A nanobody against a Pseudomonadota RNA-binding protein

We start from a 122-residue nanobody, modelled against a helix, a strand and the adjoining loops of an RNA-binding protein from Pseudomonadota.

Here is the nanobody: QVQLQESGGGLVQPGGSLRLSCAASGYTSDNAGMNWVRQAPGEGREWVSGINERSGNTYYADSVKGRFTIARDNVKNTLYLLMDSLKSDDTAVYYCARTEFDSRYHSAKTYWGQGTQVTVSS

And here is its target: MSRLLLTNIDPGTSDEEIQAFLEKYGFPPFDNLEHEDGDGTHPAVLLTYGNLDPAVLGKLQQRIDHMYWKKRQLSASILHDRFA

The two are predicted to dock like this:
Amino acid sequence: MSRLLLTNIDPGTSDEEIQAFLEKYGFPPFDNLEHEDGDGTHPAVLLTYGNLDPAVLGKLQQRIDHMYWKKRQLSASILHDRFA
Amino acid sequence: QVQLQESGGGLVQPGGSLRLSCAASGYTSDNAGMNWVRQAPGEGREWVSGINERSGNTYYADSVKGRFTIARDNVKNTLYLLMDSLKSDDTAVYYCARTEFDSRYHSAKTYWGQGTQVTVSS
Repeated sequence: MSRLLLTNIDPGTSDEEIQAFLEKYGFPPFDNLEHEDGDGTHPAVLLTYGNLDPAVLGKLQQRIDHMYWKKRQLSASILHDRFA
Repeated sequence: QVQLQESGGGLVQPGGSLRLSCAASGYTSDNAGMNWVRQAPGEGREWVSGINERSGNTYYADSVKGRFTIARDNVKNTLYLLMDSLKSDDTAVYYCARTEFDSRYHSAKTYWGQGTQVTVSS
């Protein structure tokens, strides 16, 4: 299971627009999308991919990280729990 | 609960055509996107095509552009994938997926069908 954190998205962007953007750049549908607002200052969008090859997700993340979308530079990061 | 059932898969020769269907029911939202996703043996899931149900906009992976067409029949609540000029690389289980958006909780969830096998071989 892999999770993708997106930040610096235009505040007026809908979740539907986020899925459409991701699909345009080759992402499969996320299993879940959630807004993460742990400290209340910078909401983030957290996407869960339950059955996506981590190498494929890495290439897709690199494709969109730092890309300009809706006049903002998107930040995309892959989150993994460390195996113990 | 959203239920999705794919059909129309089968064995076809290279250059052949198939039409996949996805019968859908139990929608909890009219704000949704629908997609075809495929998985070849030993590989991860690969997005193939999608349609946004509100706008009607369609999208295709580069590997299928010009060969595949996604379409929706709103009367029958059925999603189609028309596949032409099939190649051996198209061999996979094809899944229908529906992502429903919940504006009240700023969240979305994707429901998956069971898949239909497409085999392209001589």

Every structure and effect I describe is predicted by computer, not measured. Numbering runs sequentially along each chain, without an antibody scheme.

The binder's CDR3 lies along the target's strand, where A108 and T110 make backbone hydrogen bonds to target L33 and D31. Binder N31, N35, T99 and F101 meet the acidic helix bearing D15, E16, Q19 and E23, while framework residues V37 and W112 rest against target P29.

We begin with two binder mutations, F101L and K109L. F101 lies against target D15, E16 and Q19, and K109 only grazes target D31 and N32. This mutant's predicted grip is looser than the start's. No reliable pose emerges, and we cannot tell which mutation is responsible.

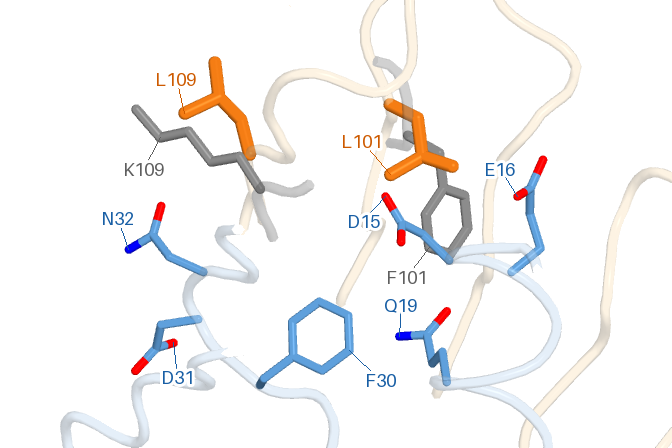
F101L and K109L laid onto the earlier pose near target D15, E16, Q19, D31 and N32, with old side chains gray, new ones orange and target residues blue. The close-ups each come from a single predicted structure, whose polar contacts are dashed; the text goes by what most predictions agree on, which may be fewer bonds.

Next is T99I, at a threonine that hydrogen-bonds to target Q19 and touches F30. The prediction classes it as affinity-reducing. Its placement is uncertain, but isoleucine has no hydroxyl, so losing that bond is a plausible cause.

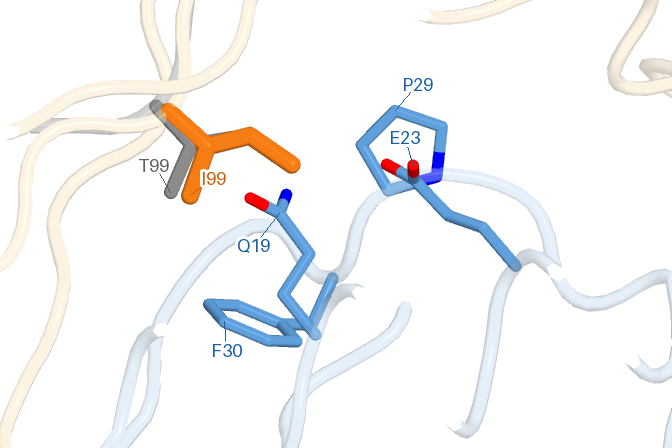
T99I on the earlier pose, with target Q19, E23, P29 and F30.

K109E reverses the charge that skims target D31 and N32. If we make it, binding is likely to be poorer. There is no dependable structure, though an acid beside target D31 could well be repelled.

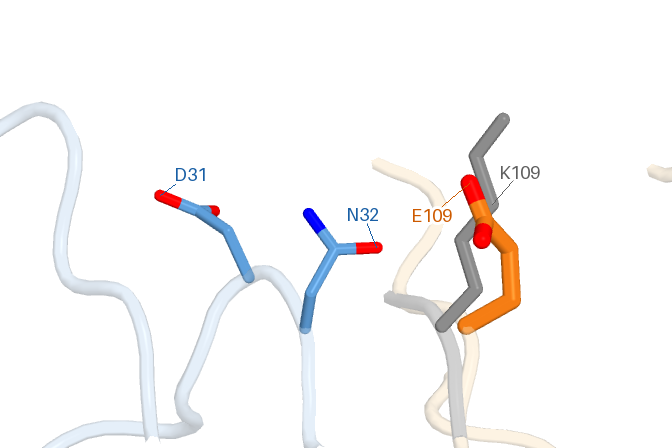
K109E on the earlier pose, with target D31 and N32.

In CDR2, R54H replaces an arginine that just reaches target E16. The prediction flags it as probably looser than the start. The pose is unresolved; perhaps the positive charge is useful near the acidic helix.

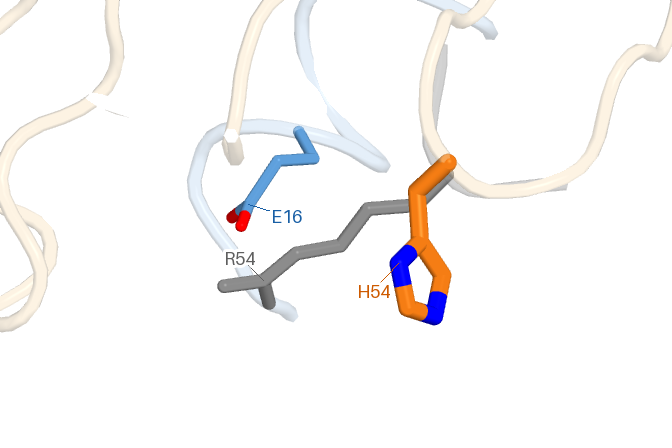
R54H on the earlier pose, with target E16.

T110N changes a threonine that leans on target D31 and hydrogen-bonds to the backbone of F30. The modelled grip is looser than before, with no trustworthy pose. Asparagine is polar too, which suggests that threonine's shape matters.

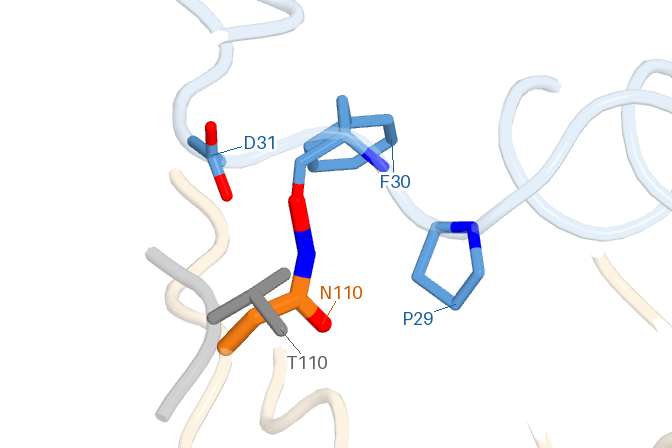
T110N with target P29, F30 and D31.

Now take G33S with S107T. Binder G33, in CDR1, hardly meets target Q19, and binder S107, in CDR3, brushes target D15 and L33. The pair is predicted to be strongly affinity-enhancing, and it becomes the best design so far. S33 now hydrogen-bonds to target Q19, and T107 settles against target E34. Either contact could explain the gain, and we carry both mutations forward.

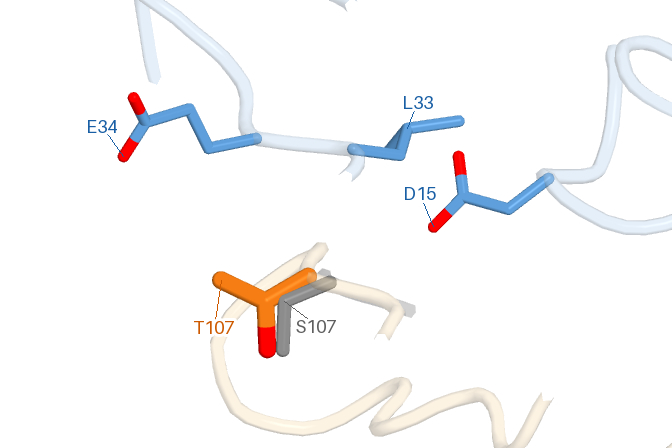
S107T with target D15, L33 and E34.

On that background, N52S shortens a CDR2 residue at the fringe of target E16. With this change, binding is expected to be better, so we keep it. The serine hydrogen-bonds to E16, presumably because the shorter side chain puts its donor at a suitable distance from the carboxylate.

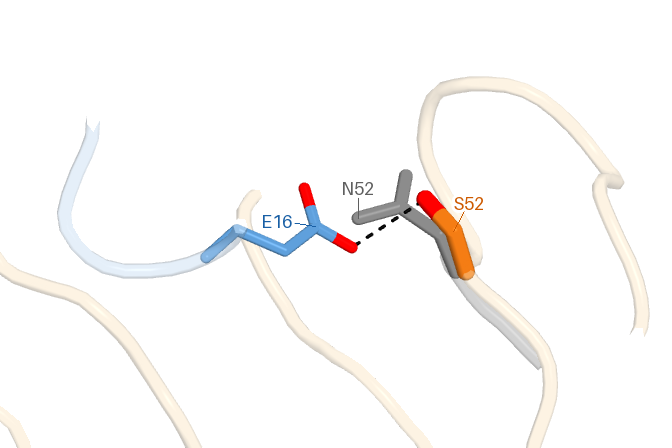
N52S with target E16.

F101W enlarges the ring that covers target D15, E16 and Q19. The prediction flags it as far looser than the best design so far. It finds no convincing pose, and the indole may simply fit this patch less well than a phenyl ring.

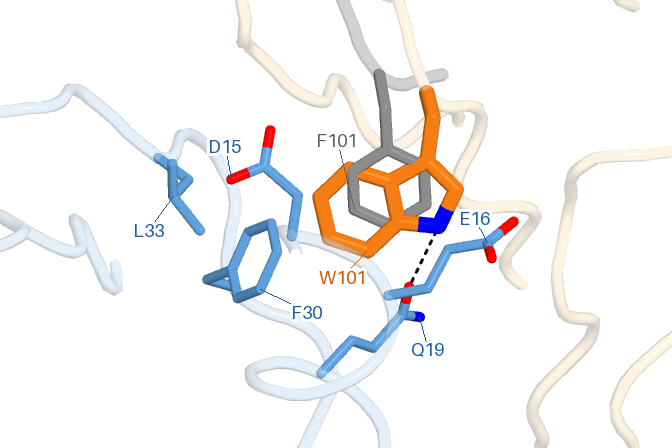
F101W with target D15, E16, Q19, F30 and L33.

E53V replaces a CDR2 glutamate in marginal contact with target E16. The predicted grip is tighter, and V53 joins S33, S52 and T107 in the best design so far. Valine scarcely reaches E16 either, so contacts do not explain the gain. My inference is that removing a negative charge eases repulsion from the helix.

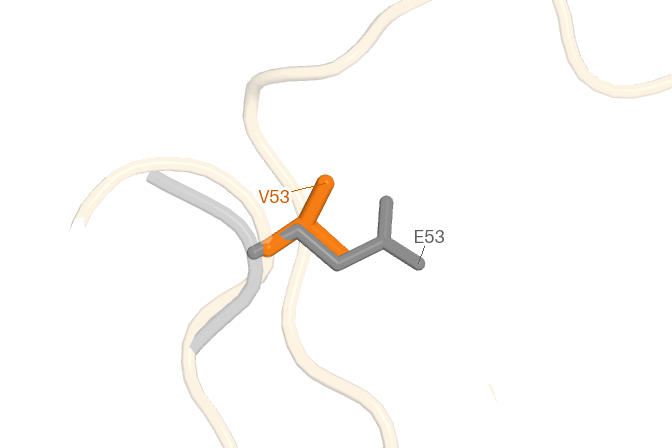
E53V, with no target residue close enough to draw.

Consider A32R with T110Y. Binder A32 grazes target E16, while T110 holds target F30 and D31. This mutant is computed to be strongly affinity-reducing, and it cannot be placed reliably. Both side chains grow considerably, so crowding at either site is possible.

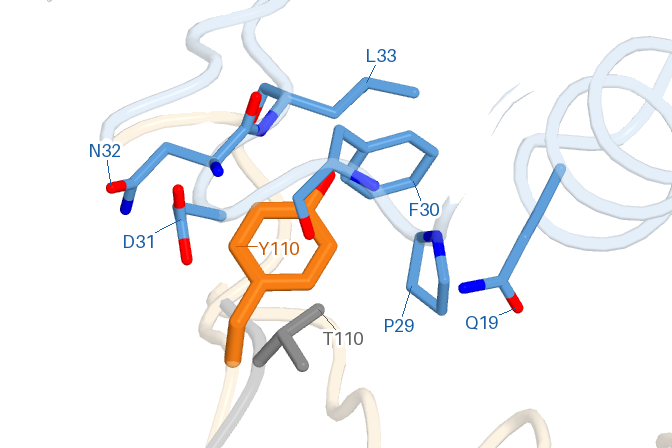
T110Y on the earlier pose, with target Q19 and P29 through L33.

F101K swaps the ring over target D15, E16 and Q19 for a positive charge. If we do that, binding is predicted to be much poorer. The binder adopts a different pose, with the lysine against target F83. Even beside two acids, charge apparently cannot replace the ring's flat packing surface.

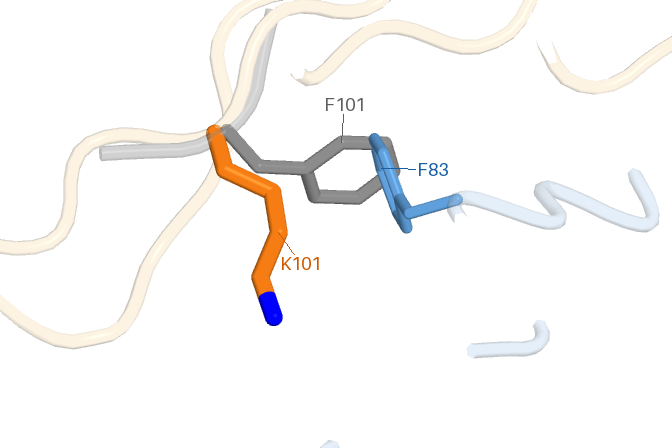
F101K with target F83, the old binder laid onto the new pose.

Now we pair S52R with A108L. S52 hydrogen-bonds to target E16, and A108 touches target F30 while pairing with the backbone of L33. The model flags this as probably far looser than the best design so far. No firm pose results, but leucine may be too large where the backbones meet, and the arginine may contribute.

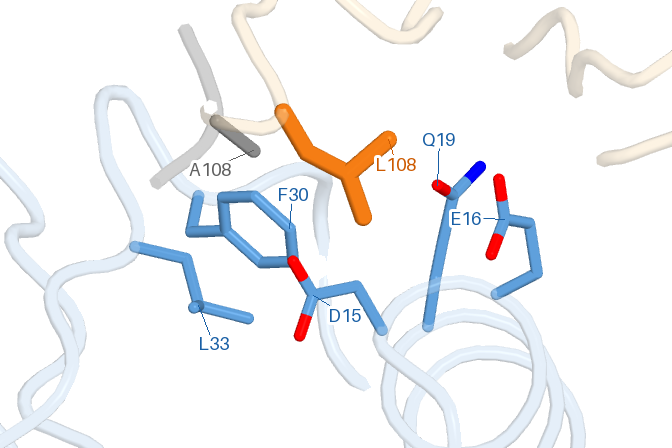
A108L with target D15, E16, Q19, F30 and L33.

What about S52R alone, replacing that serine bonded to target E16? The modelled grip is looser, though the drop is smaller, suggesting that A108L adds a cost of its own. The arginine lies against E16 and forms a salt bridge with it. That attraction seems not to repay the cost of fitting a long, flexible side chain here.

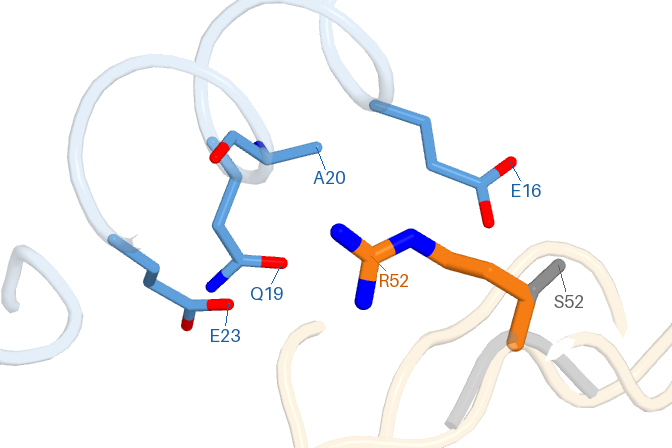
S52R with target E16, Q19, A20 and E23.

T110M returns us to the threonine on target F30 and D31. Its predicted class is strongly affinity-reducing, and its pose is uncertain. Methionine lacks both the hydroxyl and the compact branched shape that probably let threonine engage the target's backbone.

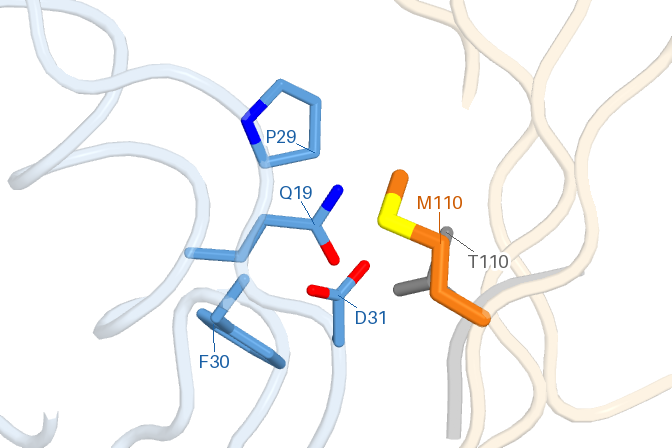
T110M with target Q19, P29, F30 and D31.

Here is F101L by itself, at the ring facing target D15, E16 and Q19. With this mutation, binding is expected to be much poorer. We get no reliable contacts, but hydrophobicity alone appears insufficient. Together with tryptophan and lysine, leucine points to a preference for phenylalanine's particular size and shape.

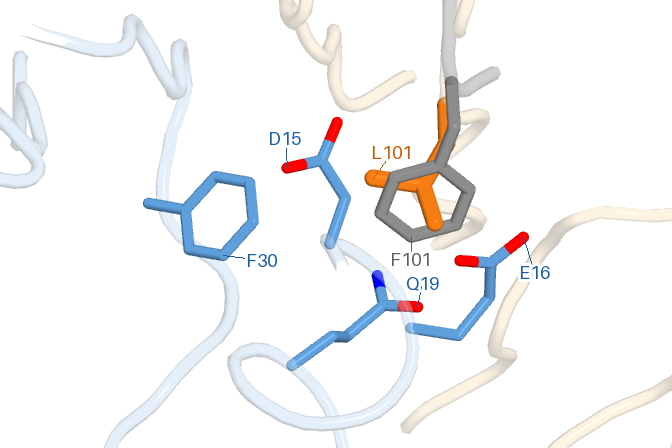
F101L with target D15, E16, Q19 and F30.

N35F comes with K109S. Binder N35 hydrogen-bonds to target E23 and touches P29, while K109 skims target D31 and N32. The prediction flags the pair as far looser than the best design so far. F35 lies against target Q19, E23 and P29, and S109 hydrogen-bonds to target N32. Binder W47 and Y59 also gain contacts with target P28 and E23, respectively. But position 35 loses its hydrogen bond, and binder T99 loses its packing against Q19. Those losses, or the missing lysine charge, may outweigh the additions.

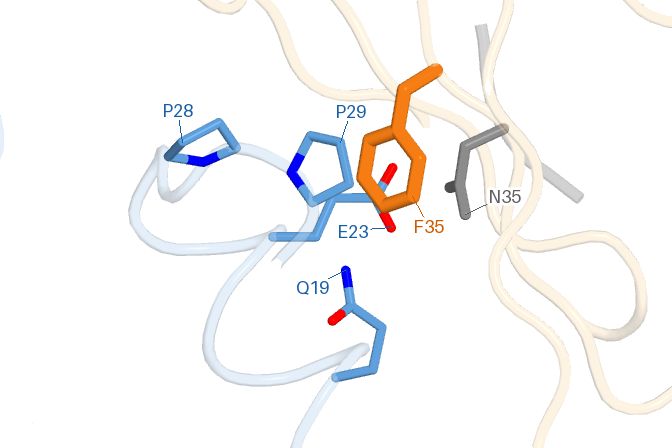
N35F with target Q19, E23, P28 and P29.

T99I with T107I replaces two threonines, the first bonded to target Q19 and touching F30, the second against target E34. The predicted grip is much looser. Both isoleucines keep the packing, but the hydrogen bond from position 99 disappears. Binder N35 also loses target E23 and P29, although binder W47 picks up P29. The earlier T99I mutant makes that missing hydroxyl a suspect, while the effect of T107I remains unknown.

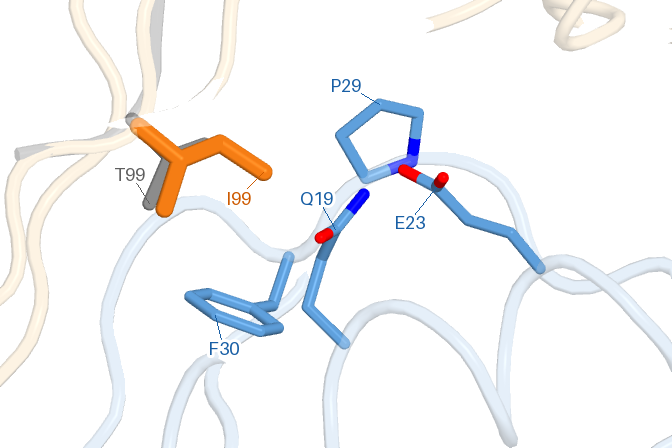
T99I with target Q19, E23, P29 and F30.

Staying in CDR3, we combine H106F with T110A. Binder H106 rests against target H35, and binder T110 hydrogen-bonds to the backbone of target F30 and D31. The pair is computed to be strongly affinity-reducing. With no dependable pose and both mutations made together, we cannot divide the loss between them. Alanine does lack threonine's hydroxyl and shape, which would fit the other mutants at 110, but replacing the histidine may matter too.

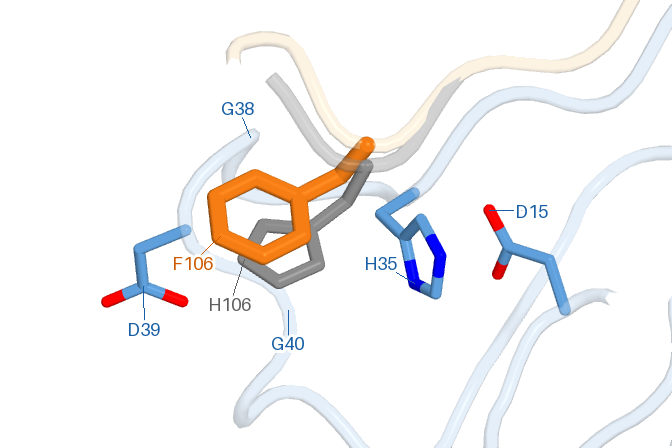
H106F with target D15, H35, G38, D39 and G40.

The best design overall carries G33S, N52S, E53V and S107T. It is predicted to bind far better than the start, with a confidently modelled interface.

Its sequence is: QVQLQESGGGLVQPGGSLRLSCAASGYTSDNASMNWVRQAPGEGREWVSGISVRSGNTYYADSVKGRFTIARDNVKNTLYLLMDSLKSDDTAVYYCARTEFDSRYHTAKTYWGQGTQVTVSS

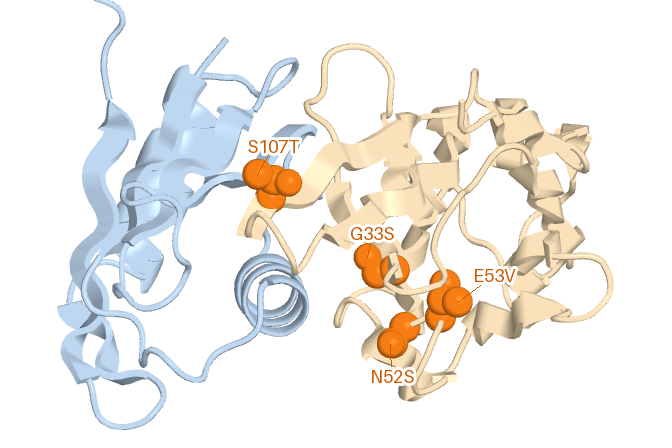
The whole final complex, with the target pale blue, the binder pale orange and side chains that differ from the start as orange spheres.

So what does this target want? Along its helix, the predictions favor small polar binder residues: serine at 52 for target E16, threonine at 99 for Q19 and, on evidence from paired mutations, serine at 33 for Q19 and asparagine at 35 for E23. They favor phenylalanine at 101 across D15, E16 and Q19, and neutral valine over glutamate at 53.

Along the target's strand, they favor close backbone pairing, with threonine at binder position 110, probably alanine at 108, and possibly threonine at 107 against target E34. They also favor keeping binder R54 and K109 at the margins. What they disfavor is extra bulk at the backbone pairing, acids beside the target's acids, and trading a well-placed hydrogen bond for a larger side chain, even one that offers more packing or a salt bridge.